Interviewer: Let's put both sequences down first.
The target, a bacterial DUF4262 domain-containing protein: MNTDHPHDCPTQDALINTTKLNIEKHGLQIIGISATDYLPSFSYSIGLYESYQHPEIICFGLPTDLAHTIINDVANLIKNGETIALNQEYGDQIFKETRAQFLHVDVKNIEDYFGAALNYYQHDNFSALQLVWADRNNKLPWEDGFEEKLIYDQPLLDRNADFKFREAKNLGIFTTRQWLEHNQNLTCCS
The starting binder, a 64-residue minibinder: MSEKHEKVLRELLEKYPENSVLIRYLIGKVEREPVEEILIIPKGNKIGAIVIKADGKVEIFRVE

Co-folded model of the target and the binder:
Amino acid sequence: MNTDHPHDCPTQDALINTTKLNIEKHGLQIIGISATDYLPSFSYSIGLYESYQHPEIICFGLPTDLAHTIINDVANLIKNGETIALNQEYGDQIFKETRAQFLHVDVKNIEDYFGAALNYYQHDNFSALQLVWADRNNKLPWEDGFEEKLIYDQPLLDRNADFKFREAKNLGIFTTRQWLEHNQNLTCCS
Amino acid sequence: MSEKHEKVLRELLEKYPENSVLIRYLIGKVEREPVEEILIIPKGNKIGAIVIKADGKVEIFRVE
């Protein structure tokens, strides 16, 4: 019975099927993306739009295991009937003595960050919210005194899709020359 | 029991400031739901954790 050949590419079909089953069983699938030299780690949901008519959730700069658990915690609020409000404090529902808020995700950022959701939905009609968390001085990234080393951990997706490259370049992580020499295959400016 | 977990976690918060987001998350968790046990996994100057919830479910936070 194993005379059949393995010409199929089961990885894509298996991923789609796994995502569908998890959405059916749990209401969502969570995708974790490891950090690169130019992007922090981030995690996002697939299925909150389909299951609950709610924006998807994305967060940046947290350890992958923590982000996974936090997105599930937020999903449980949504499952229990909450509609996540913009610019409202959620820190006490997620952390302890730590501020957190949700910002809208500008549609220009959907293509750059929600690749698996685009693949699952086959369209970009879903919306998303970004969970943004405060540093140990309870400063959010846009507030004076926010820890400088954490600025790159939480790119703000409510606008300024180009901001992430400009900030990295301006803070001297790499020169324009070093950027080109290390990332010749990146065409993210299109 | 949550008070004992929280006391330890607050001491760890001072010792491991680079894990502050994880530790502050765990402090909140033990206040909001029953936690049976928390295993702290030190590795160098960082920590991970394993949370055993009262219903037997396990959440793992690896050192990253």

Interviewer: Where does the binder sit?

Designer: On a surface made of three stretches of the target: a helix from T64 to D73, the segment from D92 to T98, and a patch around W133 to R136. The binder's helix 2 does most of the work. Its Y25 lies among the target's L66, T69, I70, I94 and F95 and hydrogen-bonds to D73, while V21 meets L62, F95 and W133. On strand 3, F61 and R62 cover the target's helix near D65. Everything here, poses and binding effects alike, is computed; nothing was measured.

Interviewer: The first trial is G28L. I was wondering whether you might tell me if that change makes this a weaker binder.

Designer: G28 is on helix 2, with only slight contact to the target's F95 and K96. Yes, a weaker binder is predicted, by a plain margin, so the starting design stays the reference. The model finds no trustworthy placement for the variant, so contacts can't explain the drop.

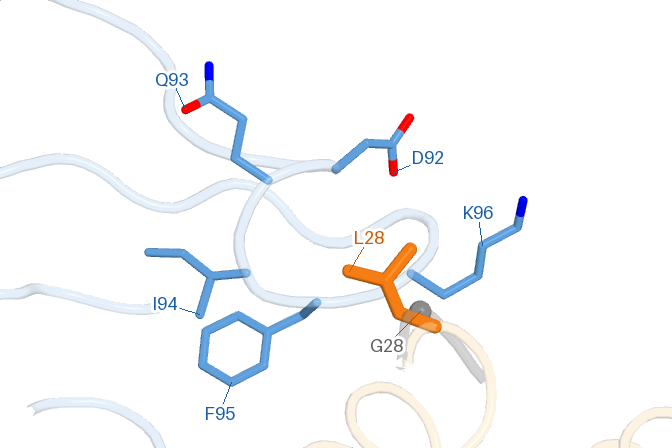
Close-up of G28L, with the old side chain gray, the new one orange, and the target's D92, Q93, I94, F95 and K96 blue. These views use one predicted model apiece and draw its polar contacts as dashes; the text follows the consensus of the predictions, so the two can differ.

Interviewer: Next, F61Y. Does this variant hold on to the target more tightly?

Designer: F61, on strand 3, rests against the target's D65, L66 and T69. Seemingly not; the predicted grip stays similar, and the reference is unchanged. Y61 keeps all three contacts and adds a hydrogen bond to T69. The preserved aromatic ring probably matters more here than the added hydroxyl.

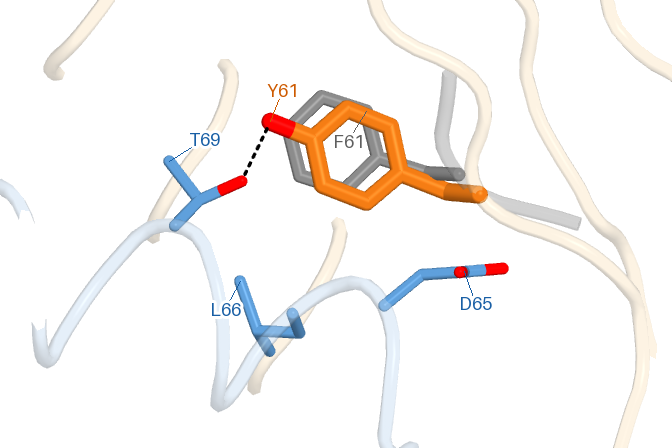
Close-up of F61Y beside the target's D65, L66 and T69.

Interviewer: Then E59Q. Does it retain less affinity than the reference?

Designer: E59 is also on strand 3, at the edge, just grazing the target's T69. No, it is predicted to hold far more, and E59Q becomes the reference. Yet Q59 grazes T69 just as E59 did. Elsewhere, P17 and S20 now touch the target's R136, and R24 bonds to that residue's backbone, while R32 and E64 lose some contacts. The mutation removes a negative charge, but the contacts don't show why the gain is so large.

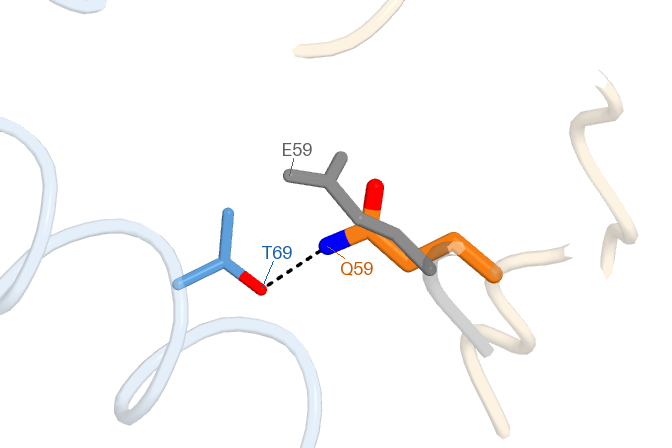
Close-up of E59Q at the target's T69.

Interviewer: On that new reference, E31L. Is it predicted to strengthen or weaken binding?

Designer: E31, on helix 2, packs against the target's K96 and forms a salt bridge with it. Neither; predicted binding stays about the same, and the reference stands. L31 still packs on K96 but can't pair with its charge. Greasy contact with the lysine's long chain may make up for the lost salt bridge.

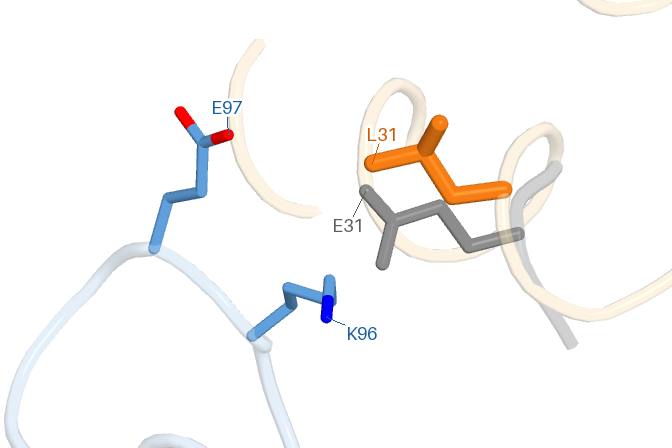
Close-up of E31L near the target's K96 and E97.

Interviewer: Now E18D. Might this change make it a weaker binder?

Designer: E18 is in the loop before helix 2 and only brushes the target's R136. Not weaker, just equivalent by prediction, so the reference remains. D18 is modelled in salt bridges with the target's R136 and K149. Opposite charges suit each other, but at this rim the new pairs seem to add little overall.

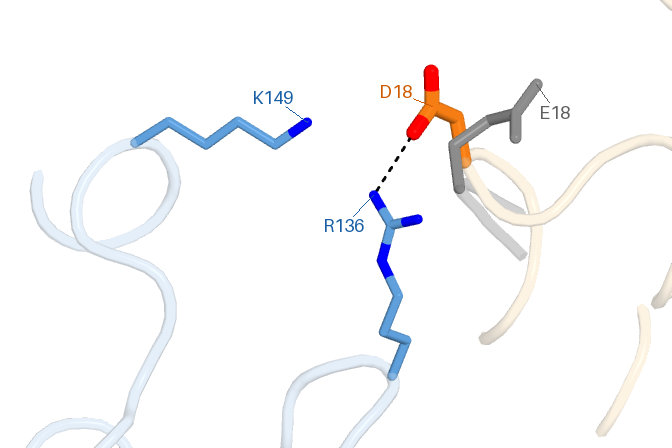
Close-up of E18D with the target's R136 and K149.

Interviewer: The next trial is I27Q. Does this variant grip more tightly?

Designer: I27, on helix 2, packs against the target's K96. Seemingly not; the predicted grip loosens greatly, and the reference holds. No reliable pose emerges for Q27, so its contacts can't be read. Swapping a greasy side chain for a polar one is the likely problem.

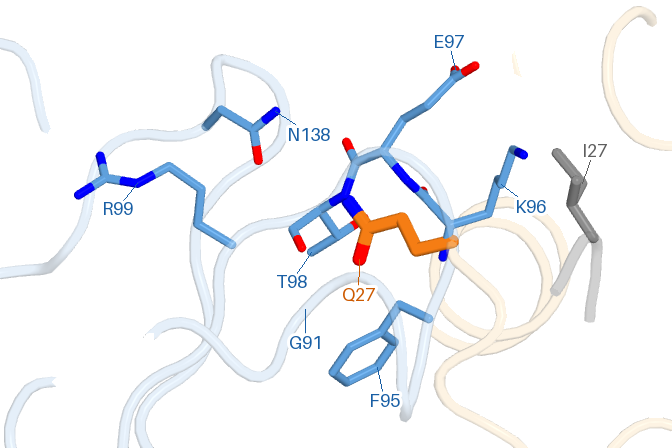
Close-up of I27Q, laid onto the earlier design's pose, with the target's G91, F95, K96, E97, T98, R99 and N138.

Interviewer: On to Y25A. Does it retain less affinity than the reference?

Designer: Y25 has the broad contacts I described: L66, T69, I70, I94 and F95 of the target, plus the hydrogen bond to D73. Yes, it is predicted to retain far less, and the reference is kept. The model can't place this variant with confidence. Alanine has neither the ring nor the hydroxyl, so it probably leaves much of that surface uncovered.

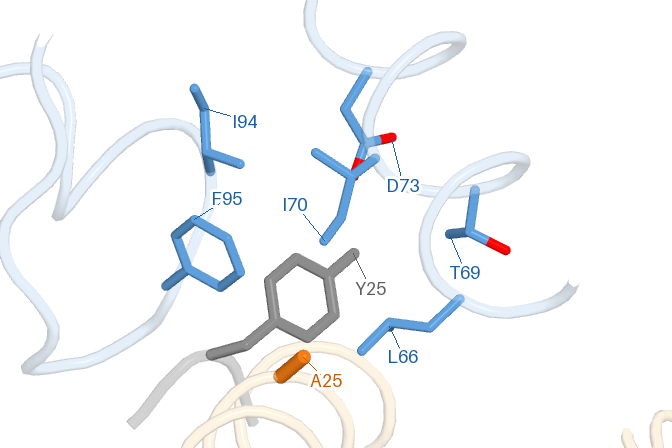
Close-up of Y25A with the target's L66, T69, I70, D73, I94 and F95.

Interviewer: Back to strand 3 with F61A. Is that predicted to strengthen or weaken binding?

Designer: F61 still covers the target's D65, L66 and T69 in this reference. It is predicted to weaken binding, and by a lot, so the reference stays put. A61 retains only a slight touch on D65. R24 and R32 pick up other backbone hydrogen bonds on the target, but these don't appear to compensate for the lost bulk.

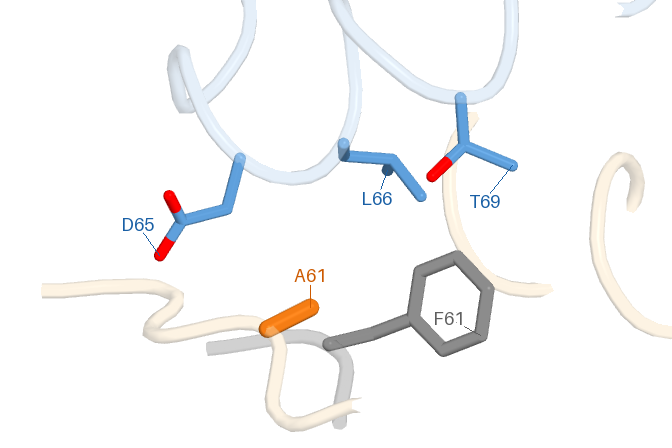
Close-up of F61A with the target's D65, L66 and T69.

Interviewer: Y25 again, this time Y25H. Would this make a weaker binder?

Designer: The starting contacts are the same as for Y25A. Yes, a much weaker binder is predicted, and the reference doesn't move. Again there is no dependable pose. Histidine is aromatic, but smaller and more polar than tyrosine, which probably suits the greasy part of this surface less well.

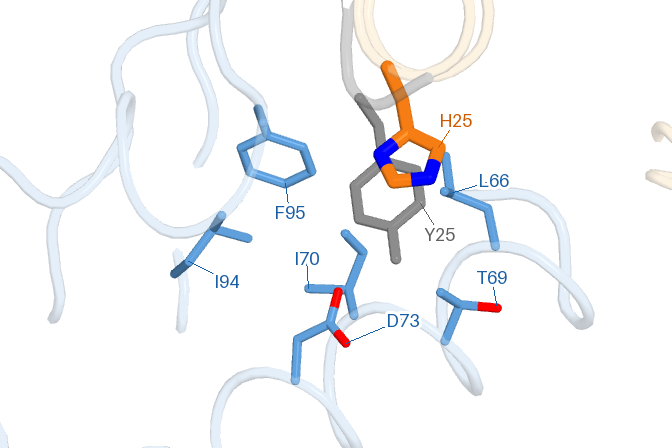
Close-up of Y25H with the target's L66, T69, I70, D73, I94 and F95.

Interviewer: Then R32L. Does this variant hold on more tightly?

Designer: R32, near the end of helix 2, uses its side chain to hydrogen-bond to the backbone of the target's I94. Seemingly not; the predicted hold is far looser, and the reference survives. L32 packs on K96 instead, and the neighboring E31 loses its salt bridge with K96. Leucine can't form the hydrogen bond that arginine made, which is the likelier cause, since E31L did no predicted harm.

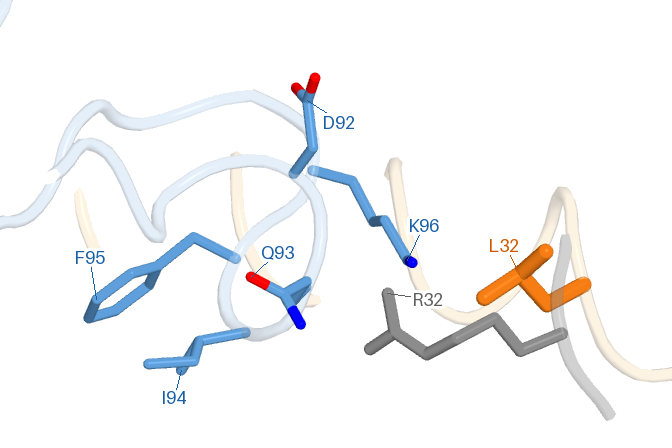
Close-up of R32L with the target's D92, Q93, I94, F95 and K96.

Interviewer: G28L returns, now on the reference carrying Q59. Does it retain less affinity than that reference?

Designer: G28 again has only faint contact with the target's F95 and K96. No, it is predicted to hold plainly more, and the design with G28L and E59Q becomes the reference. This time L28 is placed, packing on Q93, I94, F95 and K96. It probably adds greasy contact that glycine cannot. The earlier G28L trial lacked Q59, so the benefit may depend on the background.

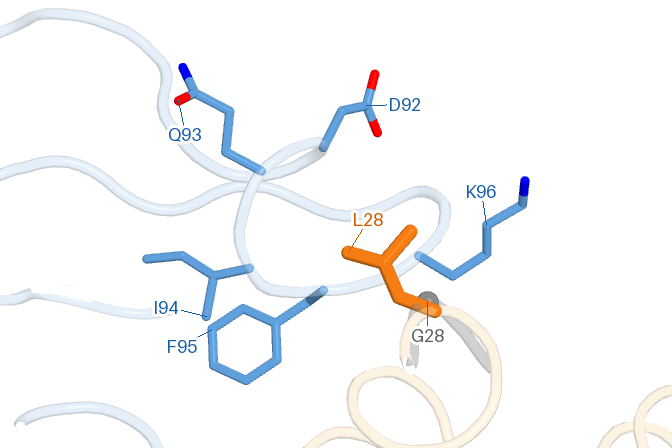
Close-up of G28L in the Q59 background, with the target's D92, Q93, I94, F95 and K96.

Interviewer: Next, Y25E. Is it predicted to strengthen or weaken binding?

Designer: Y25 keeps its full set of contacts in the new reference. E25 is predicted to weaken binding severely, so the reference is retained. No confident placement comes out. A negative charge is likely a poor fit among greasy residues and close to the target's D73.

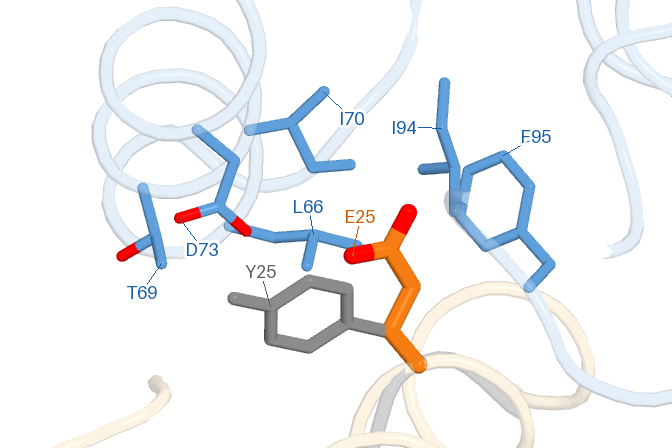
Close-up of Y25E, laid onto the earlier design's pose, with the target's L66, T69, I70, D73, I94 and F95.

Interviewer: And S20Y? Might that be a weaker binder?

Designer: S20, at the start of helix 2, just brushes the target's R136. Not weaker; plainly stronger by prediction, and S20Y joins the reference. Y20 packs on the target's W133, D135 and R136, and its side chain hydrogen-bonds to the backbone of A134. R24 trades some of its contacts. The large aromatic side chain probably covers surface that serine left open.

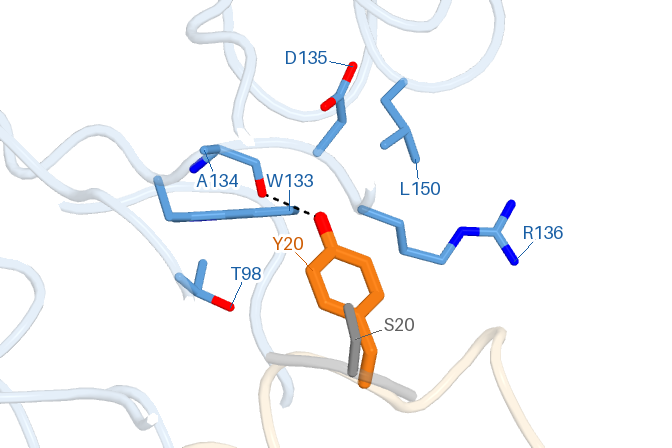
Close-up of S20Y with the target's T98, W133, A134, D135, R136 and L150.

Interviewer: Now L28N. Does it hold on more tightly?

Designer: L28 packs on the target's Q93, I94 and F95. Seemingly not; the predicted grip is plainly weaker, and the reference keeps L28. N28 gains a hydrogen bond to the backbone of I94 and packs on K96, but gives up the leucine's other packing. That bond probably doesn't repay the lost greasy contact.

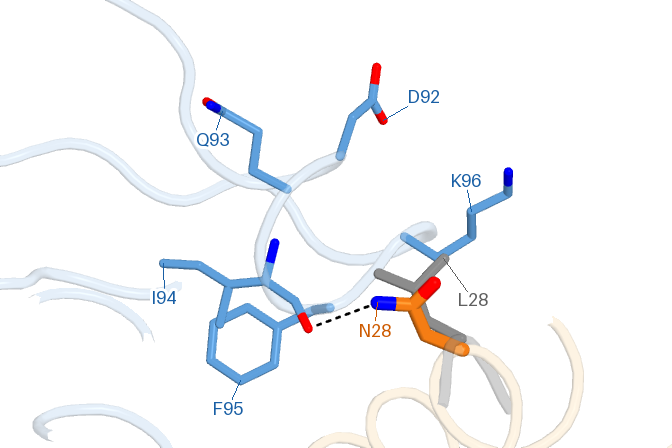
Close-up of L28N with the target's D92, Q93, I94, F95 and K96.

Interviewer: R62M comes next. Does it retain less affinity than the reference?

Designer: R62, on strand 3, packs on the target's D65, forms a salt bridge with it, and hydrogen-bonds to it through its own backbone. Yes, far less is predicted to remain, so the reference stands. M62 keeps the backbone bond only. Methionine has no charge to offer D65, the likely reason for the loss.

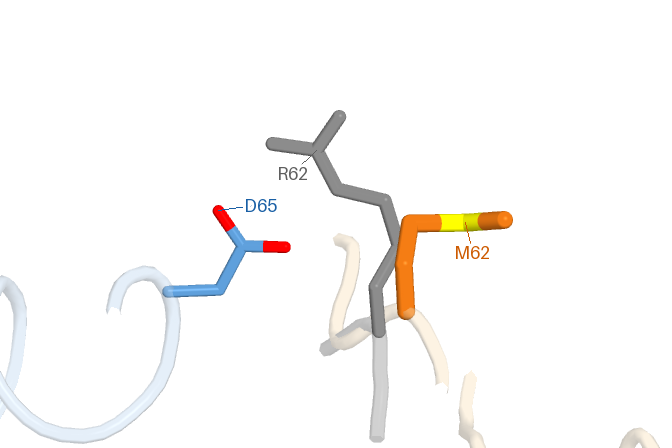
Close-up of R62M at the target's D65.

Interviewer: Another at Y25: Y25I. Is it predicted to strengthen or weaken binding?

Designer: The same broad tyrosine contacts are at stake. It is predicted to weaken binding greatly, leaving the reference in place. The pose is once more unreliable. Isoleucine is greasy but lacks the ring and hydroxyl, so greasiness alone seems insufficient.

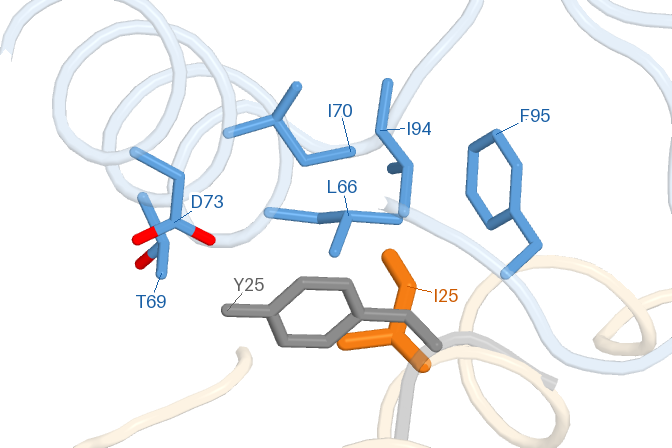
Close-up of Y25I, laid onto the earlier design's pose, with the target's L66, T69, I70, D73, I94 and F95.

Interviewer: And F61N. Would this be a weaker binder?

Designer: F61 is still packed on the target's D65, L66 and T69. Yes, much weaker by prediction, and the reference is untouched. N61 only grazes D65 and T69, and Y25 loses its packing on I94. A small polar side chain is probably a poor replacement for the ring.

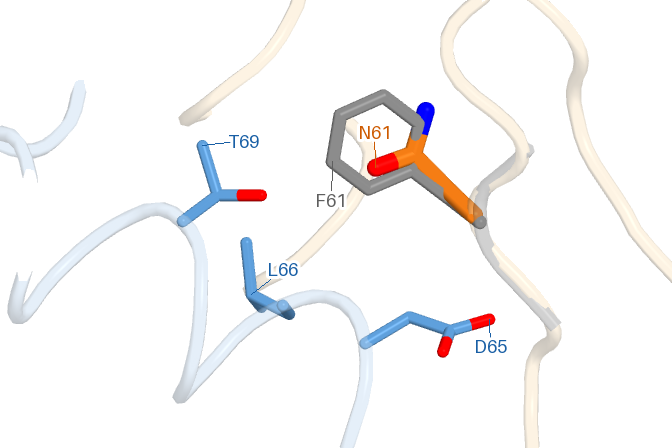
Close-up of F61N with the target's D65, L66 and T69.

Interviewer: Then R62Y. Does it hold on more tightly?

Designer: R62 has the same packing, salt bridge and backbone bond at the target's D65. Seemingly not; the predicted grip is far weaker, and the reference remains. Y62 makes only slight contact with P63 and D65. As with methionine, the positive charge facing D65 is gone.

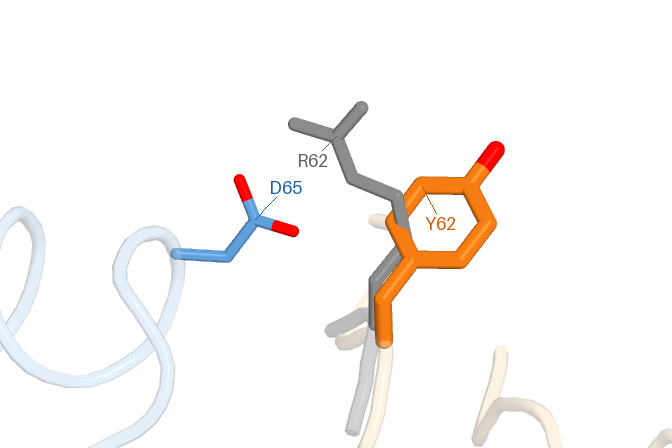
Close-up of R62Y at the target's D65.

Interviewer: So which design finishes as the best?

Designer: The one carrying S20Y, G28L and E59Q, predicted to bind far better than the start.
Final sequence: MSEKHEKVLRELLEKYPENYVLIRYLILKVEREPVEEILIIPKGNKIGAIVIKADGKVQIFRVE

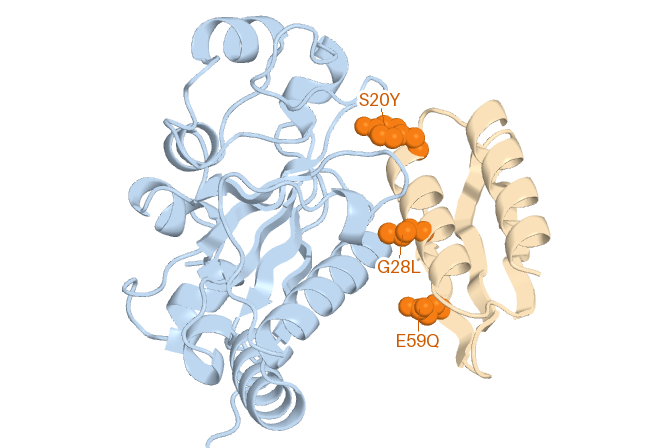
The whole final complex, with the target pale blue, the binder pale orange, and the side chains that differ from the start shown as orange spheres.

Interviewer: What does this target want from a binder?

Designer: The predictions favor a tyrosine at 25: alanine, histidine, glutamate and isoleucine all fare far worse. Phenylalanine wasn't tried, so the hydroxyl's own share is unknown. Position 61 wants an aromatic ring; phenylalanine and tyrosine come out alike, while alanine and asparagine fail badly. Position 62 favors arginine opposite the target's D65, and R32 looks valuable for reaching the target's backbone near I94.

Along the rest of helix 2, isoleucine is favored over glutamine at 27, and leucine over glycine or asparagine at 28, though its gain over glycine appears only with Q59 present. A large aromatic at 20 is favored beside W133 and R136. Glutamine at 59 helps greatly, for reasons the contacts leave open.

Charge pairs deserve individual judgment: losing E31's costs nothing in the predictions, and gaining D18's brings nothing. What to avoid is trimming or charging position 25, shrinking 61, or removing the positive charge at 62. V21, L22 and R24 also touch the target but were never mutated, so their importance is only suggested.